Mutations in a minibinder against a bacterial dTTP/UTP pyrophosphatase

The target was a bacterial dTTP/UTP pyrophosphatase, an enzyme that hydrolyses nucleoside triphosphates. Its binding site comprised an exposed β-strand and the neighbouring helices.

Target sequence: MQTLILASTSPRRKDILKQFGIKFKVIAPDSDEEAVKKSLKTNNPYEIANIIAYEKAKSVLPKVKKGIILGSDTIVVLKGEILGKPKNKKDAISILSKLSSNTHSVITSIALIDAQTGKSIVTYDESRIYFKKMSPAAVKKYIDENHVLDKAGAYAIQENSDPFVRKTTGSYYNIVGLPIEKLITTLKLWDRI

Starting binder, 63 residues: MKYKELKKVAEELAKVYGADVKIYDPNGEEIFNDEFDSDEVYFDLYDKKTKQRVNQFRIRKEQ

The binder's third strand paired with target residues Ser120 to Tyr124, while its first helix lay against the target helix running from Lys182 to Arg192. All structures and binding effects here are computed estimates that only experiments could confirm. Each variant was made from, and compared with, the best design so far, called the working design.

Variant 1. With Leu13Trp, Phe57Asp and Arg60Trp, predicted affinity fell sharply, and no reliable complex emerged. The binder's Leu13 and Phe57 had both rested on target Leu189, with Phe57 also covering Thr123 and Lys182. A carboxylate probably suited that sheltered position poorly, although either tryptophan could have contributed.

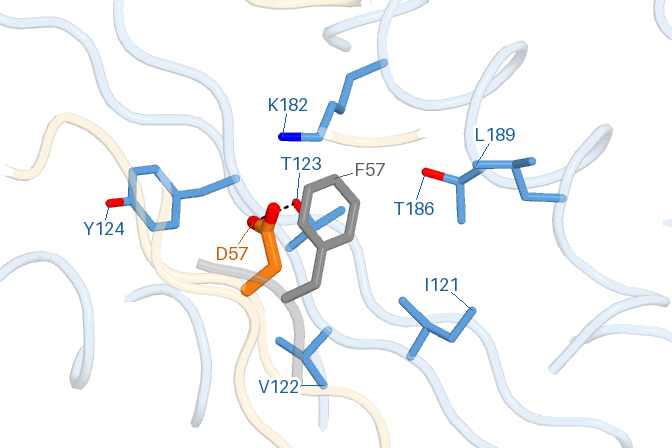
Phe57Asp near target Thr123, Lys182 and Leu189, with the old side chain gray, the new one orange and target residues blue. Here and below, any dashes link polar atoms that lie close in one sampled model; only those that persist from model to model count as bonds in the text.

Variant 2. Phe57Ser, Arg58Lys and Arg60Ala caused a large fall in predicted affinity, again leaving the binding mode uncertain. Together they removed the strand's aromatic ring and both arginines that reached target Tyr54. Losing the ring's packing was a plausible cause, but it was not tested alone.

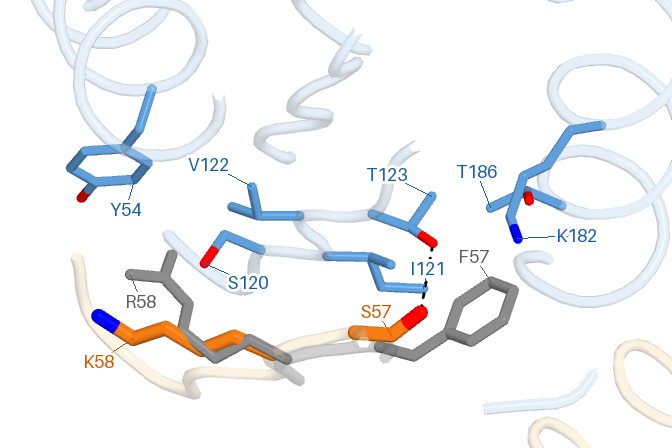
Arg58Lys and Phe57Ser near target Tyr54, Val122 and Thr123.

Variant 3. Combining Leu13Asn, Gln56Trp and Arg58Phe lowered predicted affinity steeply. The new tryptophan packed against target Asn50, Thr123 and Tyr124, but the polar Asn13 hardly reached Leu189, and Phe58 lost the arginine's contacts with Tyr54 and Ser120. The binder's Asn55 also let go of target Tyr124, suggesting that the added bulk came at its neighbours' expense.

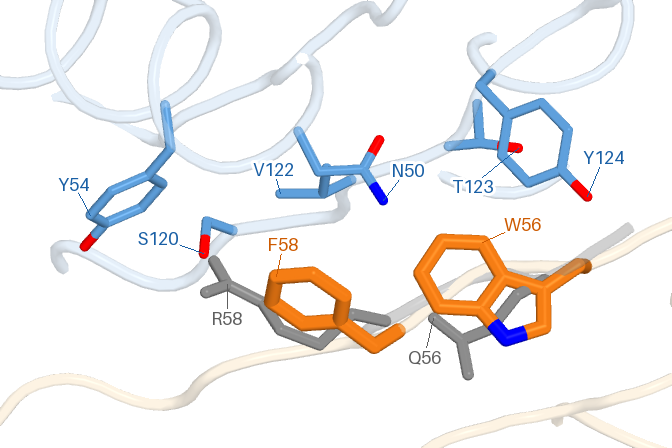
Arg58Phe and Gln56Trp near target Asn50, Tyr54, Val122 and Tyr124.

Variant 4. Predicted affinity fell with Glu12Gly and Ile59Phe. Glycine removed the helix's salt bridge to target Arg192 and may have loosened the helix itself. On the strand, Phe59 kept the packing on target Ile121 and Ile193 and added Lys119, without offsetting whatever the pair cost.

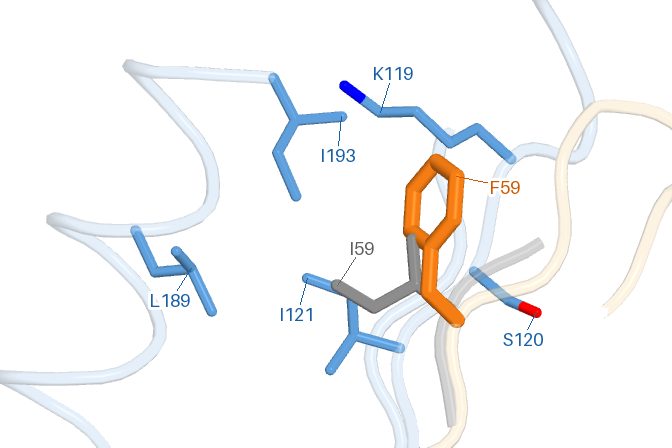
Ile59Phe near target Lys119, Ile121 and Ile193.

Variant 5. Val16Thr raised predicted affinity and entered the working design. It exchanged a methyl group for a hydroxyl on the binder's helix. Both residues only grazed target Thr185, so the contacts did not explain the gain.

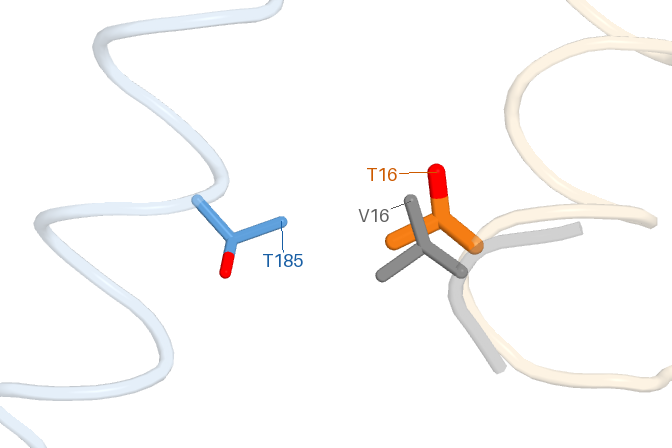
Val16Thr beside target Thr185.

Variant 6. Asn55Pro with Glu62Met sent predicted affinity far down, and the binder could not be placed reliably. Asn55 had hydrogen-bonded to target Thr123 and Lys182, while Glu62, in the tail, had rested on Thr117. Proline cannot donate hydrogen bonds and tends to disrupt strands, making it the likelier cause.

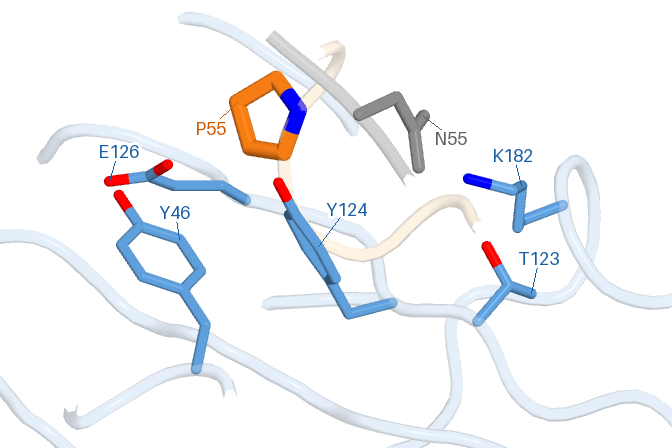
Asn55Pro, laid onto the earlier design's pose, near target Thr123, Tyr124 and Lys182.

Variant 7. Arg53Phe, in the loop before the third strand, reduced predicted affinity. Neither side chain did more than brush target Tyr124, and the binder's Val9 gained packing on target Ile193. The contacts offered no clear reason for the fall.

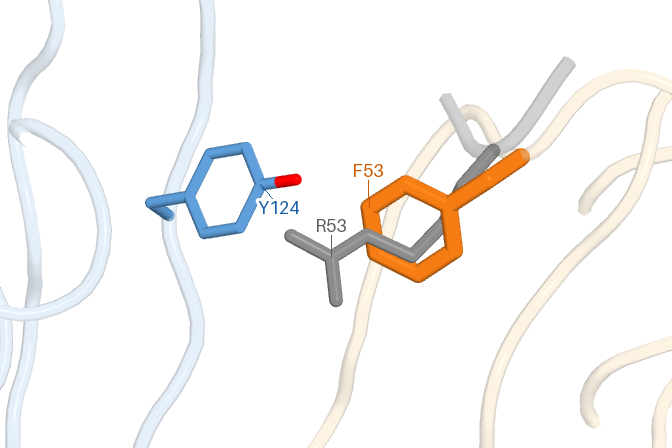
Arg53Phe beside target Tyr124.

Variant 8. Val54Ile and Arg58Val left predicted affinity about level and were not kept. Binder position 54 stayed marginal to target Tyr124. Val58 gave up the arginine's side-chain contacts with target Tyr54, Ser120 and Val122 but retained the backbone hydrogen bond to Val122, suggesting that strand pairing mattered more here than the side chain.

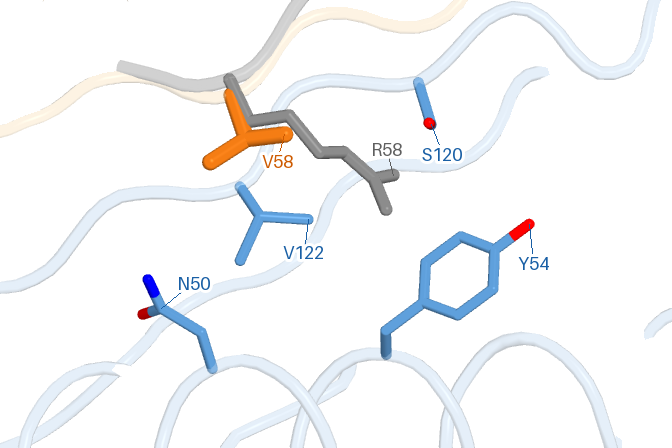
Arg58Val near target Tyr54, Ser120 and Val122.

Variant 9. Predicted affinity held steady with Tyr17His, which was not adopted. The tyrosine on the binder's helix had packed against target Lys182, whereas histidine hydrogen-bonded to it. Either neutral ring appeared to be an adequate partner for the lysine.

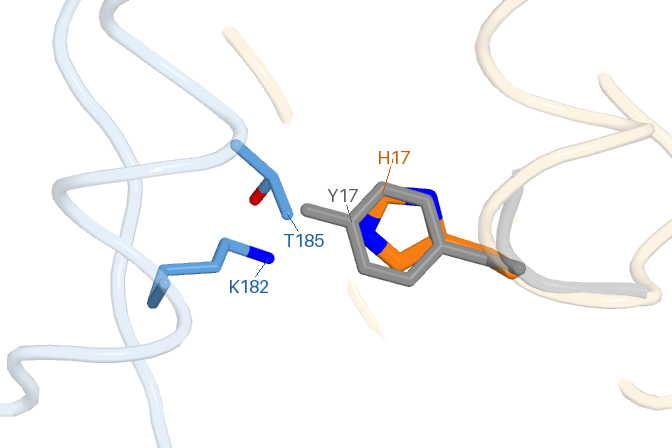
Tyr17His near target Lys182 and Thr185.

Variant 10. Asn55Phe and Gln56His brought predicted affinity down. The binder shifted: Phe55 packed on target Ile121 and Thr123 in place of the hydrogen bonds to Thr123 and Lys182, and the backbone at position 56 bonded to Val122 instead of Thr123. The binder's Gln52 found new partners, but its Glu12, Tyr17 and Phe57 each lost packing.

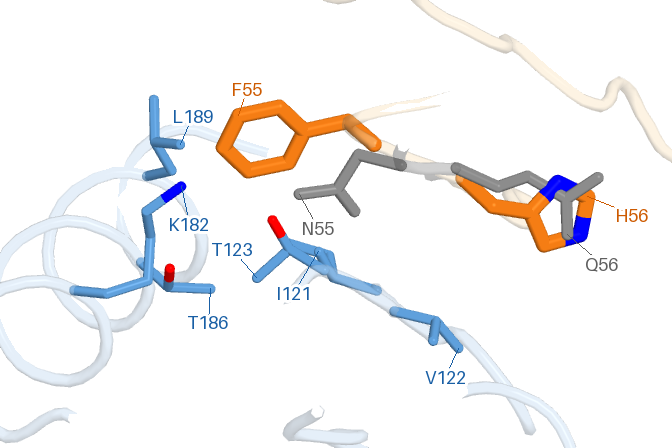
Asn55Phe and Gln56His near target Ile121, Val122 and Thr123, with the old binder laid onto the new pose.

Variant 11. Asn55Ile alone lowered predicted affinity. Isoleucine likewise settled on target Ile121 and Thr123, and the binder moved again, losing the Gln56 backbone bond to target Thr123 while its helix exchanged contacts. This implied that the asparagine's hydrogen bonds held the strand in register, which hydrophobic packing did not do.

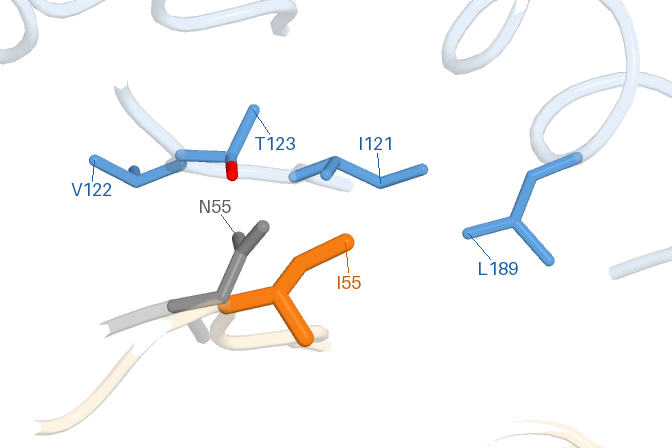
Asn55Ile near target Ile121 and Thr123, with the old binder laid onto the new pose.

Variant 12. Predicted affinity rose with Lys8Asp, Glu12Ile and Asp44Asn, and all three were carried forward. Ile12 traded the salt bridge to target Arg192 for packing across Leu189, Arg192 and Ile193. That largely hydrophobic patch probably explained the gain, since binder positions 8 and 44 made no lasting target contact, although their effects were not separated.

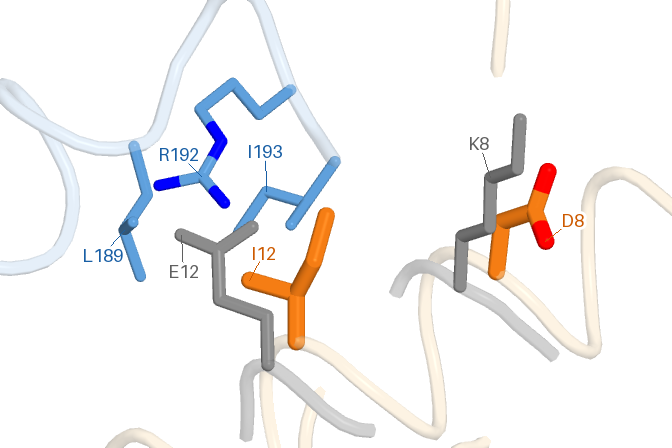
Glu12Ile and Lys8Asp, shown with target Leu189, Arg192 and Ile193.

Variant 13. Arg60Leu made little difference to predicted affinity and was set aside. Both residues engaged target Ser120 through the backbone, which a side-chain change can leave intact. The binder's Lys61 gained a hydrogen bond to the backbone of target Ile193 but also came near the like charge of Lys119.

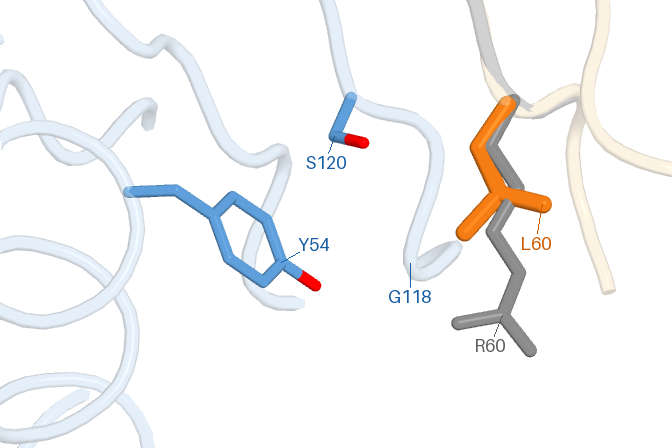
Arg60Leu near target Tyr54, Gly118 and Ser120.

Variant 14. Arg53Lys and Glu62Pro increased predicted affinity and joined the working design. Lys53 lost the arginine's faint target contacts. In the tail, Pro62 packed on target Gly118 rather than Thr117, and the binder's Lys61 came to rest on target Lys119. Proline may have stiffened the tail in a useful shape, though it was not tested alone.

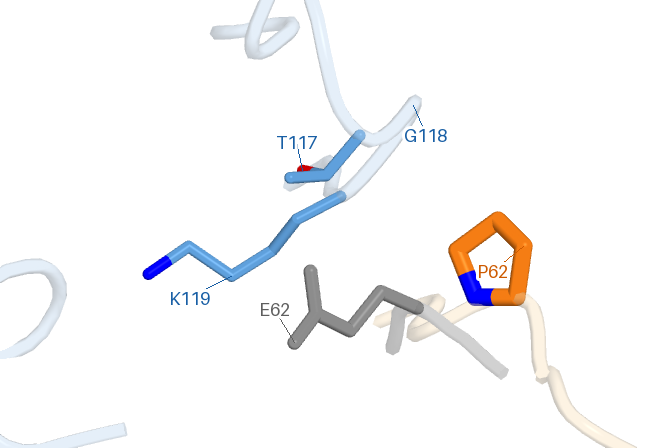
Glu62Pro near target Thr117, Gly118 and Lys119.

Variant 15. A fall in predicted affinity followed Glu5Ile and Arg60Lys. Position 5 remained off the interface, and Lys60 kept the backbone bond to target Ser120. However, the tail rearranged, exchanging its Lys61 and Pro62 contacts for others, and the binder's Ile12 lost target Leu189. The loss could not be assigned to either mutation.

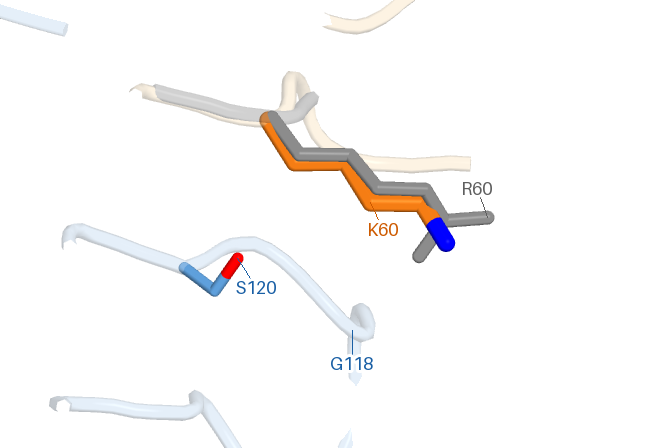
Arg60Lys near target Gly118 and Ser120.

Variant 16. Thr16Ile, Arg60Lys and Pro62Ala together lowered predicted affinity. Ile16 gained packing on target Thr185, and the backbone bond at position 60 survived. Ala62 lay on target Thr117 instead of Gly118, and the binder's Lys61 left target Lys119, consistent with a role for the earlier tail arrangement.

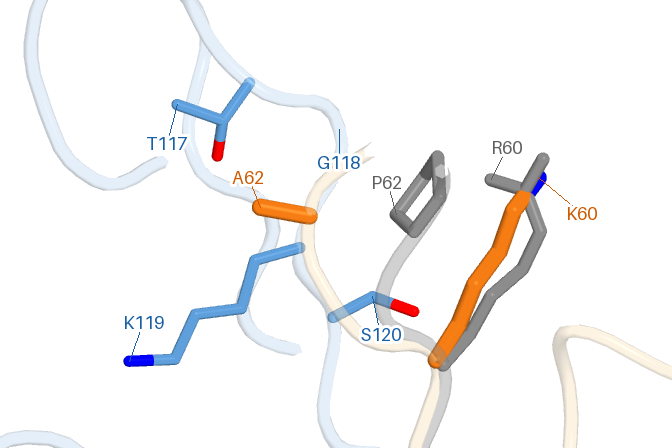
Arg60Lys and Pro62Ala near target Thr117, Gly118, Lys119 and Ser120.

Variant 17. With Ile12Leu and Tyr17Lys, predicted affinity fell. Leucine still touched target Arg192 but no longer Leu189, while Lys17 replaced ring packing with a positive charge close to target Lys182. Poorer fit and charge repulsion could each have contributed.

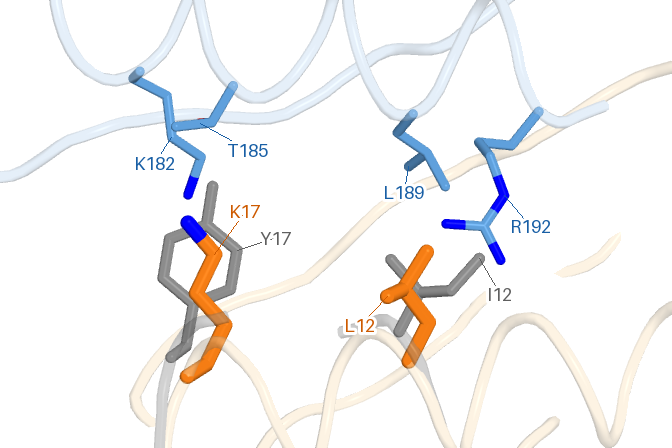
Ile12Leu and Tyr17Lys near target Lys182, Leu189 and Arg192.

The best design was variant 14, carrying Lys8Asp, Glu12Ile, Val16Thr, Asp44Asn, Arg53Lys and Glu62Pro. Its predicted affinity was far above that of the starting binder, and its interface was modelled with confidence.

Final binder: MKYKELKDVAEILAKTYGADVKIYDPNGEEIFNDEFDSDEVYFNLYDKKTKQKVNQFRIRKPQ

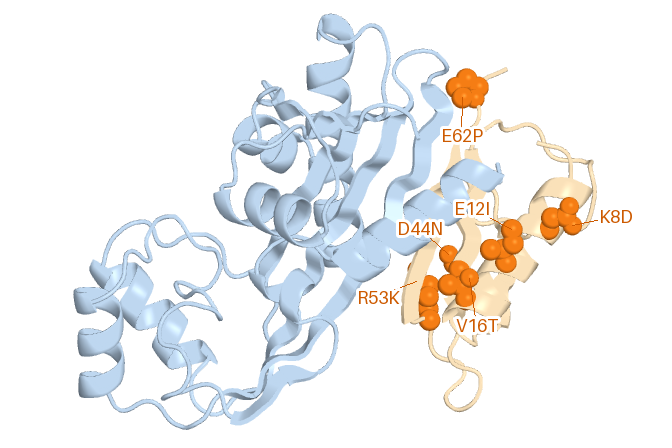
The final complex, with the target pale blue, the binder pale orange and side chains that differ from the start as orange spheres.

Overall, the predictions favored a binder strand paired with target Ser120 to Thr123 and held in register by Asn55, hydrogen-bonded to target Thr123, Tyr124 and Lys182. The best design placed hydrophobic side chains beside this pairing: Phe57 against target Thr123, Lys182 and Leu189, and Ile59 against Ile121 and Ile193. Binder positions 58 and 60 appeared to contribute mainly through their backbones, tolerating valine and leucine respectively.

On the binder's helix, the predictions favored isoleucine at 12 against target Leu189 and Arg192, threonine over valine at 16, and a neutral ring at 17 beside target Lys182. In the tail, they favored Pro62 against target Gly118. The clearest changes to avoid were a hydrophobic replacement for Asn55 and phenylalanine at 53. Proline at 55, small polar or acidic residues at 57, glycine at 12 and lysine at 17 or 60 also accompanied lower predicted affinity, though only in combination with other mutations.